# Reading the interface of a minibinder against RsfS

The target is the ribosomal silencing factor RsfS from Chloroflexota: MKNSEKDSGSTSAELEVGHASDLKEGNIQPIDPSRSAADLAVNSAANFQAENIHLLDVRGLSDFTDYFVILTATSSRHLRAVASDIEFSLKSEGHVIHHKEGDHTSGWTLLDYGNLIVHLFAPEYREFYDLESAWAEAKILRIIQ

The starting design is a 63-residue minibinder: MSDRVFTPEEMRKAYKHMLRGLKRNAEYVIENTSSEKARESLKRFVRRAQARFRRLFPDSKDQ

The two are predicted to dock like this:
């Protein structure tokens, strides 16, 4: 990742990859309530110390959702905790889950909110599935290490 | 236990289980969308995921 923003070496702090950075989006994209749900999921996951949290904007690349949040949880209990907090936070803001697959014991969980899909992985599964490579053209809106 | 180190066979099984869950979610979305483009896009995505599984585990049985 060679964003001119920040990837210069030794920092493992939260990276903010452009806040609509340099997009003079005067007429490009209105504020999207689905982005609010995605941001809540990212913030919830970060607060529960999930790792390598990526928010991907797949509008225009995908016809079935707007945003992916992809993250890593380091244990079964950790994955359960992160998923539960995401579900609680989103429900508290009126976002009703549409569909859920997997669970904390399987090393992968999918939370489907329609306009947002959250993938929670154990580390081994994230490497094998390699979702980021499948969406290489997606704009990465947030990265939290 | 779910926190132990996976053997190669267990990783194949776990990946296959994740693939089944992905397919079930895709079927749910396909049944609940009115967009033909979304249905076609999602079917193609599932097919790509299946093909990737076969490349990763070429000796696996049919799904």
């Amino acid at each position: 990742m060679k964003n001119s923003e920040k990837d210069s070496g030794s920092t493992s702090a939260e990276l903010e990859v452009g806040h609509a950075s340099d997009l003079k989006e005067g007429n490009i994209q209105p504020i999207d309530p689905s982005r609010s749900a995605a941001d809540l999921a990212v913030n919830s996951a970060a607060n529960f110390q999930a790792e390598n949290i990526h928010l991907l904007d797949v509008r225009g690349l995908s016809d079935f959702t707007d945003y992916f949040v992809i993250l890593t949880a380091t244990s079964s209990r950790h994955l359960r905790a992160v998923a539960s907090d995401i579900e609680f936070s989103l429900k508290s803001e009126g976002h009703v889950i549409h569909h859920k697959e997997g669970d904390h014991t399987s090393g992968w969980t999918l939370l489907d909110y329609g306009n947002l899909i959250v993938h929670l992985f154990a580390p081994e599964y994230r490497e094998f599935y390699d979702l980021e490579s499948a969406w290489a053209e997606a704009k990465i809106l947030r990265i939290i290490q | 236990m779910s926190d132990r180190v996976f053997t190669p066979e267990e990783m194949r099984k776990a990946y296959k289980h994740m693939l089944r869950g992905l397919k079930r979610n895709a079927e749910y979305v396909i049944e609940n969308t009115s967009s033909e483009k979304a249905r076609e896009s999602l079917k193609r995505f599932v097919r790509r995921a299946q093909a990737r599984f076969r490349r990763l585990f070429p000796d696996s049985k049919d799904q």

The target site combines hydrophobic residues, including F64, W108, Y125, F128, Y129 and W135, with polar ones such as D63, H99, E101 and D112. The binder lays two helices across it. Below, residues numbered 57 or lower belong to the binder, and all higher numbers to the target.

All structures and binding outcomes here are computed, not measured. Each trial changes the baseline, the best design so far.

## Trial 1: A38->Y

Would A38->Y be a step backward for this binder?

Prediction: Yes, binding worsens. A38 on helix 2 sits against target D63 and F64, and the variant cannot be placed reliably. There is probably too little room for a tyrosine ring. Alanine stays.

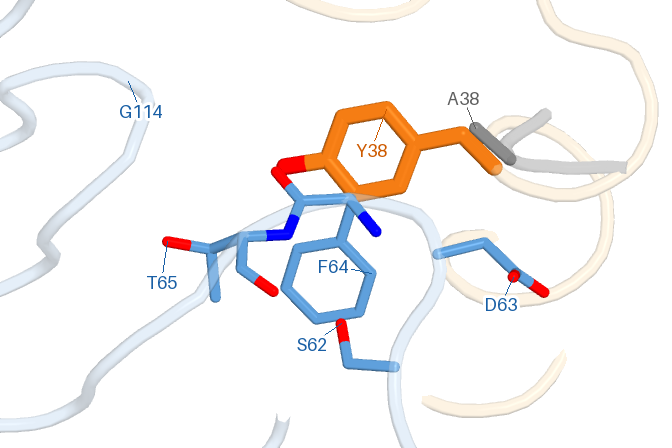
A38->Y overlaid on the baseline pose near target D63 and F64, with the old side chain gray, the new one orange and target residues blue. Each close-up shows one of several predicted models, with close polar atoms joined by dashes; some don't hold up in repeat predictions, and the text doesn't count them.

## Trial 2: Y15->V

Does the Y15->V variant outperform the baseline at binding?

Prediction: No, it underperforms. Y15 on helix 1 rests against target F128 and Y129, while the valine variant has no dependable binding geometry. Valine may be too short to cover both rings. Tyrosine stays.

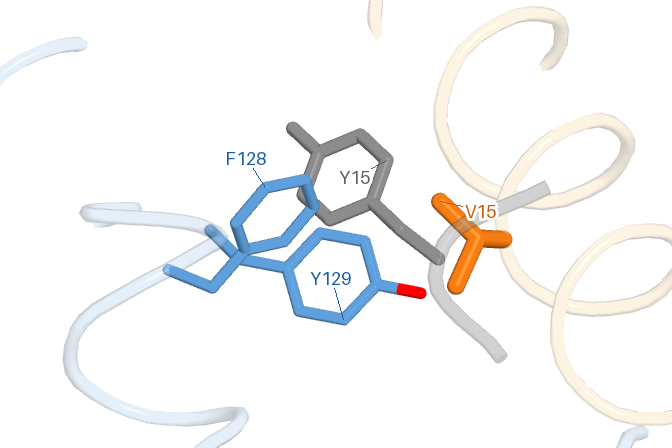
Y15->V with target F128 and Y129.

## Trial 3: L42->V

Would L42->V hurt how this binder sticks to the target?

Prediction: No, it should actually help a great deal. Both side chains touch target F64 from helix 2, so that contact alone does not explain the gain. Elsewhere, M1 now reaches target T74 and S75, and L22 meets W108. A side chain branched nearer the backbone may let the helices settle better. V42 joins the baseline.

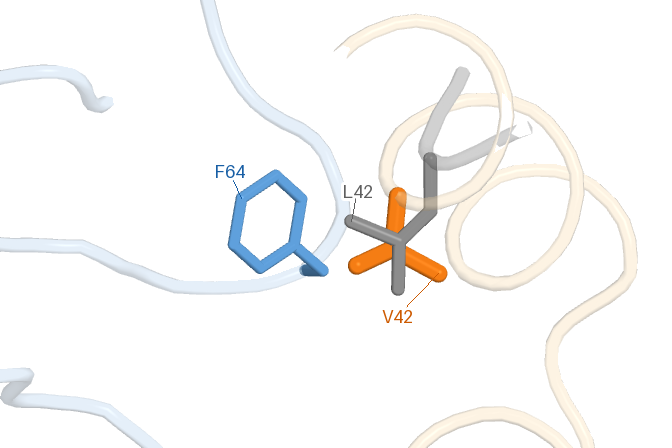
L42->V with target F64.

## Trial 4: R24->L

Would R24->L set this binder back?

Prediction: Yes, binding worsens sharply. R24 on helix 1 forms a salt bridge with target E101. Leucine still touches E101 but cannot pair with its charge, the likely cause of the drop. M1 also loses T74 and S75. Arginine stays.

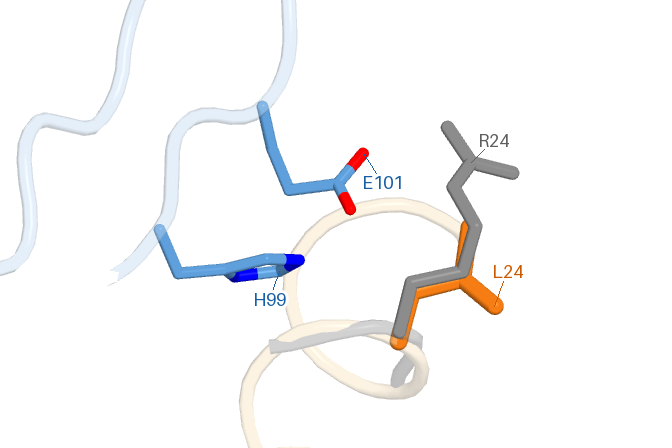
R24->L with target H99 and E101.

## Trial 5: Y15->L

Does Y15->L bind better than the baseline?

Prediction: No, it falls far short. Y15 lies against target Y129 and hydrogen-bonds to it through the backbone. With leucine, the binder's placement becomes uncertain, suggesting that hydrophobicity alone cannot replace a flat ring. The baseline holds.

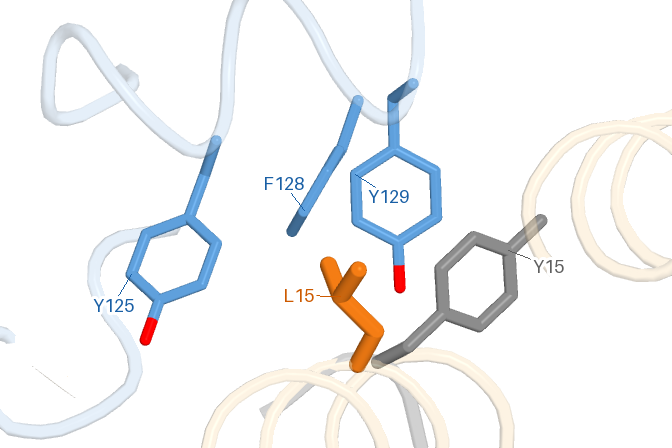
Y15->L with target Y125, F128 and Y129.

## Trial 6: Y15->H

Would Y15->H weaken the binder's hold?

Prediction: Yes, it is expected to hurt badly. Histidine touches target F128 and Y129, but the backbone hydrogen bond to Y129 disappears, as do the N25 bond to H99 and the M1 contacts. A smaller, more polar ring may suit this patch poorly. Tyrosine stays.

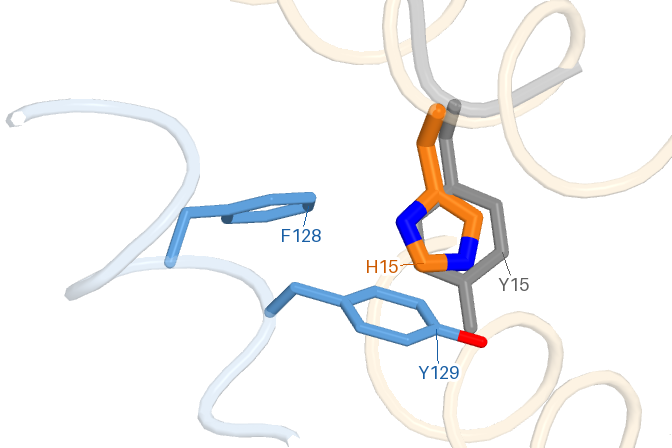
Y15->H with target F128 and Y129.

## Trial 7: F6->Y, N25->L, Y28->N, F57->L

Would these four changes together be a step backward?

Prediction: Yes, a large one. On helix 1, L25 gives up asparagine's hydrogen bonds to target H99 and D112, and N28 only grazes H99 where tyrosine covered H98 and H99. In the loops, position 57 lets go of F128, while Y6 adds a hydrogen bond to E124. The lost polar pairing is a plausible cost, but no single change is isolated. None is kept.

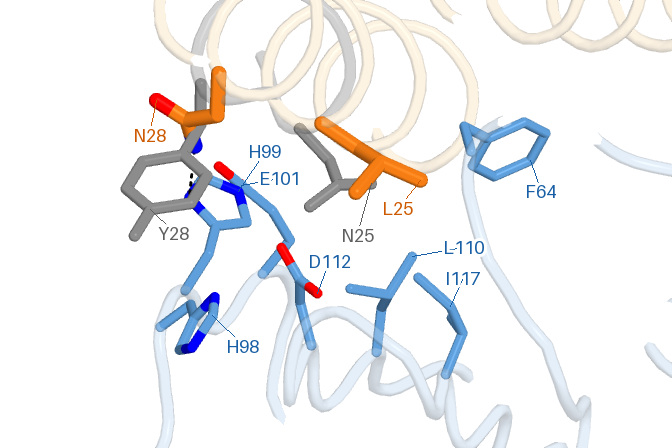
N25->L and Y28->N with target H98, H99 and D112.

## Trial 8: R48->F

Does the R48->F variant outperform the baseline?

Prediction: Yes, it binds better. R48 on helix 2 touches target A134, whereas phenylalanine covers both S133 and A134. The ring probably offers a broader, firmer surface to this target helix. Although M1 loses S75 and H17 loses its packing against S106, F48 is carried forward.

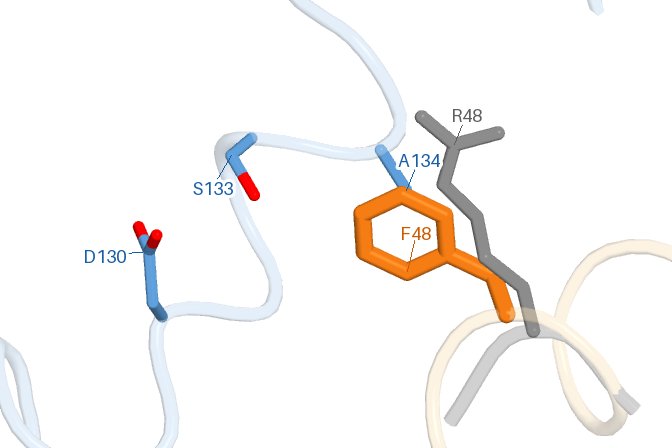
R48->F with target D130, S133 and A134.

## Trial 9: Y15->Q

Would Y15->Q hurt how the binder sticks?

Prediction: Yes, severely. Glutamine reaches target F128 and Y129 as tyrosine does, but R52 loses its hydrogen bond to the F128 backbone. A flexible polar amide seems a poor substitute for an aromatic face, even with the same neighbors. Tyrosine stays.

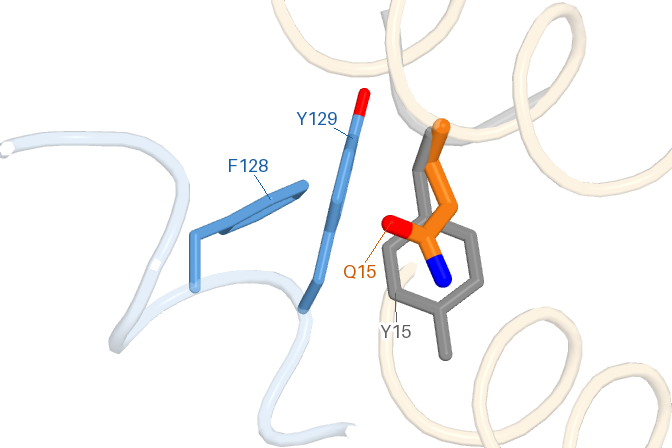
Y15->Q with target F128 and Y129.

## Trial 10: F6->P, Y15->F, H17->E, F57->Y

Would this combination be a step backward?

Prediction: No, a step forward. F15 keeps target F128 and Y129, suggesting that the tyrosine hydroxyl is dispensable. In the loops, position 6 trades E124 for Y125, and Y57 remains on F128. On helix 1, H17 only brushed S106, and E17 now sits near the like charge of D103, a possible cost. R52 gains a hydrogen bond to the E127 backbone. The credit cannot be divided, and all four changes enter the baseline.

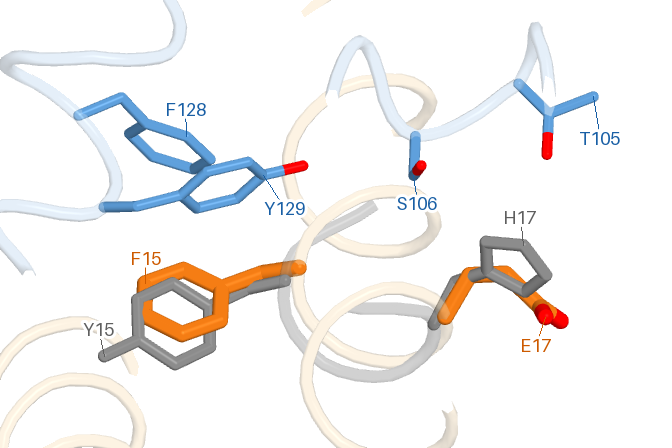
Y15->F and H17->E with target S106, F128 and Y129.

## Trial 11: M18->L, G21->S, L22->I, F45->G

Does this variant beat the baseline at binding?

Prediction: No, it does far worse. In the baseline, M18, L22 and, marginally, G21 meet target W108 from helix 1, while F45 on helix 2 spans F64, L131, A134 and W135. The variant finds no reliable fit. Removing the F45 ring could hollow out the interface, though the other changes may contribute. All are dropped.

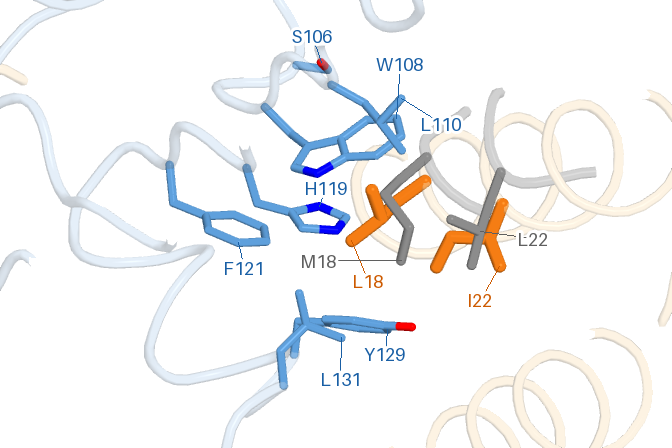
M18->L and L22->I with target W108, Y129 and L131.

## Trial 12: M18->Q

Would M18->Q loosen the binder's grip?

Prediction: Yes, greatly. M18 nestles among target W108, Y129 and L131, and with glutamine the bound arrangement is uncertain. The two side chains are similar in length, so burying a polar amide is the likely problem. Methionine stays.

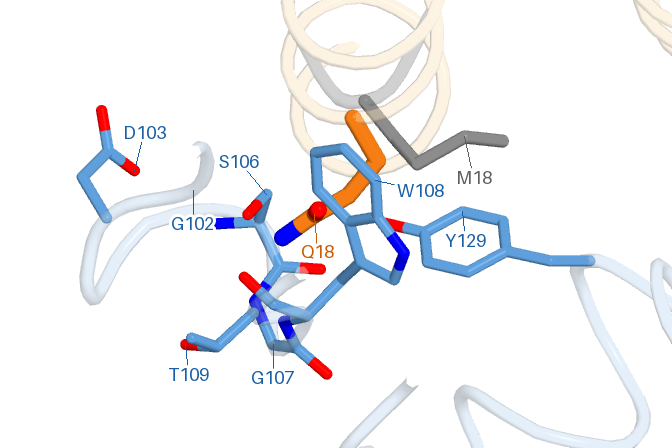
M18->Q overlaid on the baseline pose near target W108 and Y129.

## Trial 13: S2->Y, F15->W, N25->Q, V42->Y

Would these larger side chains set the binder back?

Prediction: Yes, binding is much worse. Unlike serine, Y2 in the loop makes extensive contact, including target T74, S75 and G107. W15 and Y42 keep their aromatic partners, but Q25 loses the hydrogen bond to H99, and R52 its bond to E127. The added bulk may strain the fit, although the contacts identify no single cause. The baseline holds.

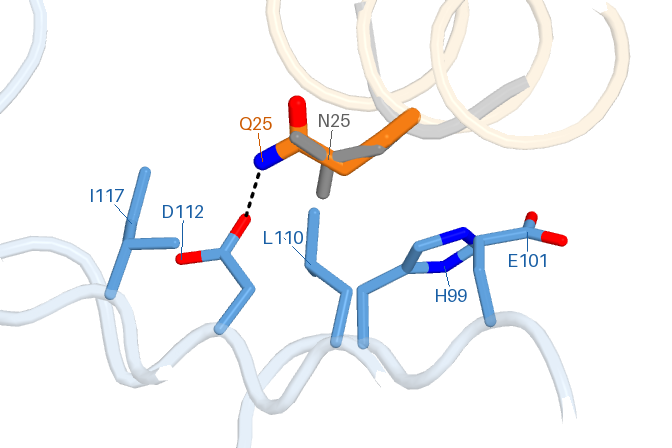
N25->Q with target H99, L110 and D112.

## Trial 14: F15->V

Does the F15->V variant outperform the baseline?

Prediction: No, it underperforms by a wide margin. Valine keeps target F128 but loses Y129. Nearby, P6 leaves Y125, M11 leaves F128, and A14 loses its backbone hydrogen bond to Y129. The ring appears to seat this whole end of helix 1. Phenylalanine stays.

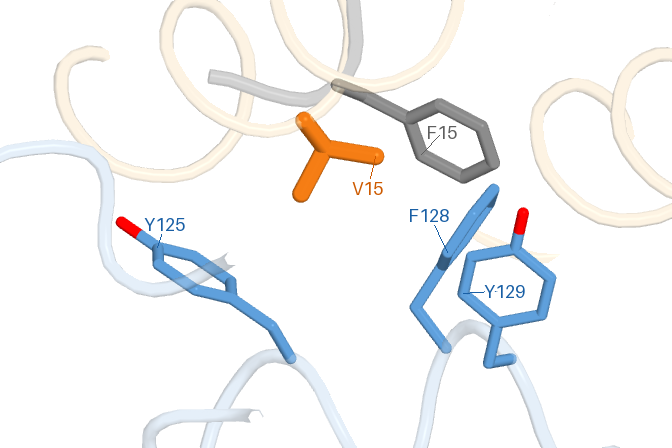
F15->V with target Y125, F128 and Y129.

## Trial 15: F48->M

Would F48->M hurt binding?

Prediction: Yes, it is expected to hurt. Methionine retains target A134 but not S133, and contacts elsewhere rearrange, with F15 losing F128. Like arginine, this flexible chain seems to cover the patch less well than a ring. F48 stays.

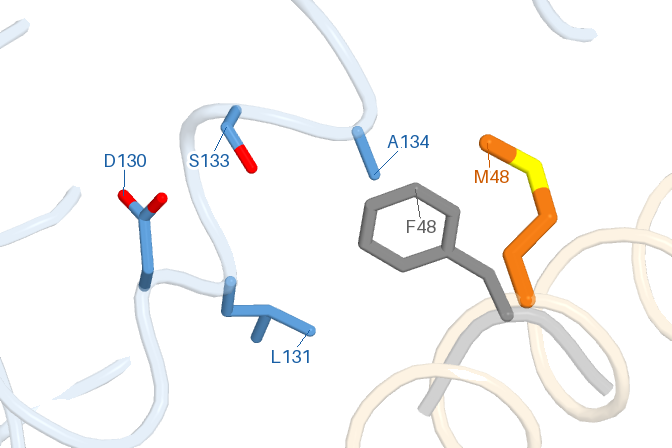
F48->M with target S133 and A134.

## Trial 16: V42->I

Would V42->I be a step backward?

Prediction: No, more like standing still. Both residues lean on target F64. Both also branch at the beta carbon, unlike leucine, so shape may matter more here than one extra carbon. The baseline keeps valine.

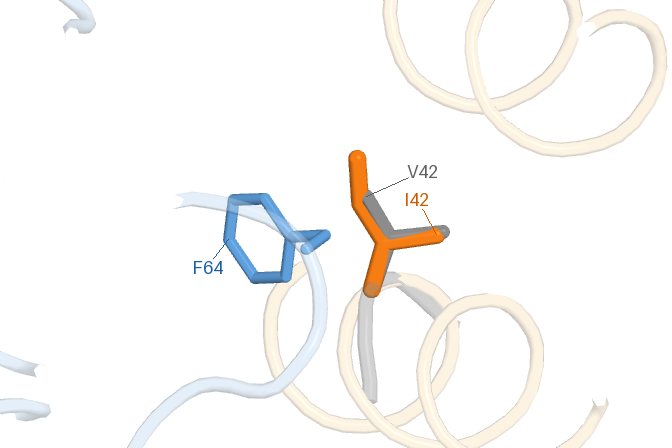
V42->I with target F64.

## Trial 17: S41->N, V42->F, R52->Y, L56->Y

Does this reworking of helix 2 outperform the baseline?

Prediction: No, it binds far worse. In the baseline, S41 hydrogen-bonds to the target backbone at D63, and R52 does so at E127, F128 and Y129, while V42 touches F64 and L56 touches F128. The variant has no trustworthy placement. Crowding and lost hydrogen bonds are both plausible, but cannot be separated. None of the changes is kept.

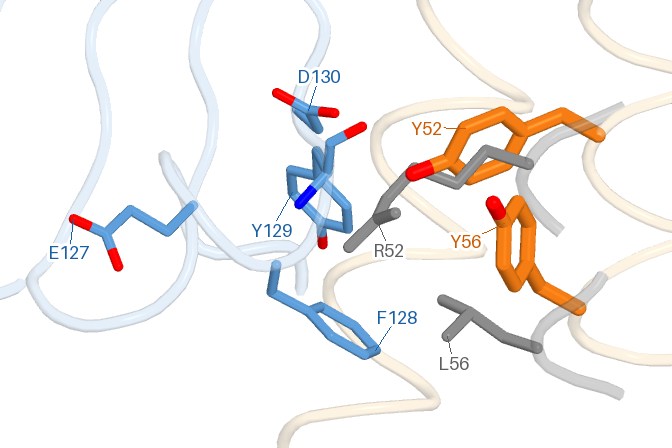
R52->Y and L56->Y overlaid on the baseline pose near target E127, F128, Y129 and D130.

## Trial 18: S41->H

Would S41->H hurt how this binder sticks to the target?

Prediction: Yes, badly. Histidine trades serine's hydrogen bond to the target D63 backbone for contact with F64. The binder shifts, V42 loses F64, and the bonds from A14 to Y129 and N25 to H99 break. The ring is probably too large beside this target loop. Serine stays.

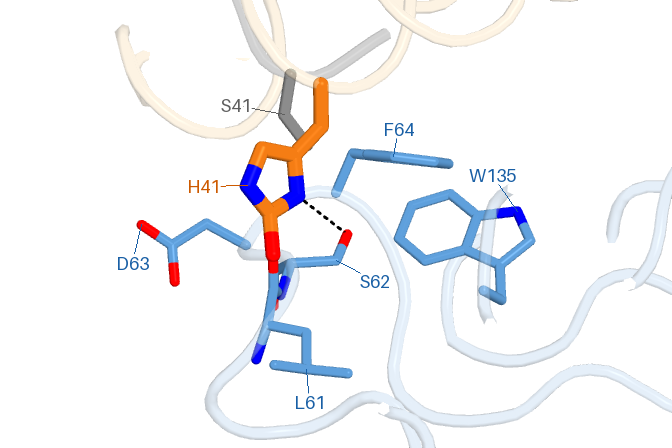
S41->H with target D63, F64 and W135.

## The resulting design

The best design comes from trial 10 and carries F6->P, Y15->F, H17->E, L42->V, R48->F and F57->Y. It is predicted to bind far better than the start, with a confidently modelled interface.

Its sequence is: MSDRVPTPEEMRKAFKEMLRGLKRNAEYVIENTSSEKARESVKRFVRFAQARFRRLYPDSKDQ

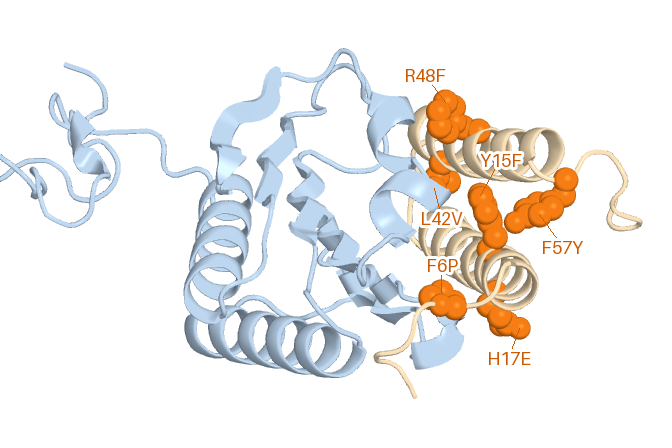
The final complex, with the target pale blue, the binder pale orange and side chains that differ from the start as orange spheres.

## What this target wants from a binder

The predictions favor a closely fitted hydrophobic center. Binder position 15 does best with phenylalanine or tyrosine against target F128 and Y129, and position 18 with methionine among W108, Y129 and L131. Valine or isoleucine suits position 42 beside F64, and phenylalanine suits position 48 over S133 and A134. F45 also looks central, though it is never changed alone.

Around that center, the predictions favor polar partners: R24 for the charge of target E101, and a small S41 for the D63 backbone. N25, bonding to H99 and D112, and R52, bonding to the backbone from E127 to Y129, appear worth keeping, although both are changed only in groups.

They disfavor aliphatic or strongly polar replacements at 15, an amide at 18, loss of the positive charge at 24, and bulky rings at 38 or 41, where helix 2 runs close to the target loop.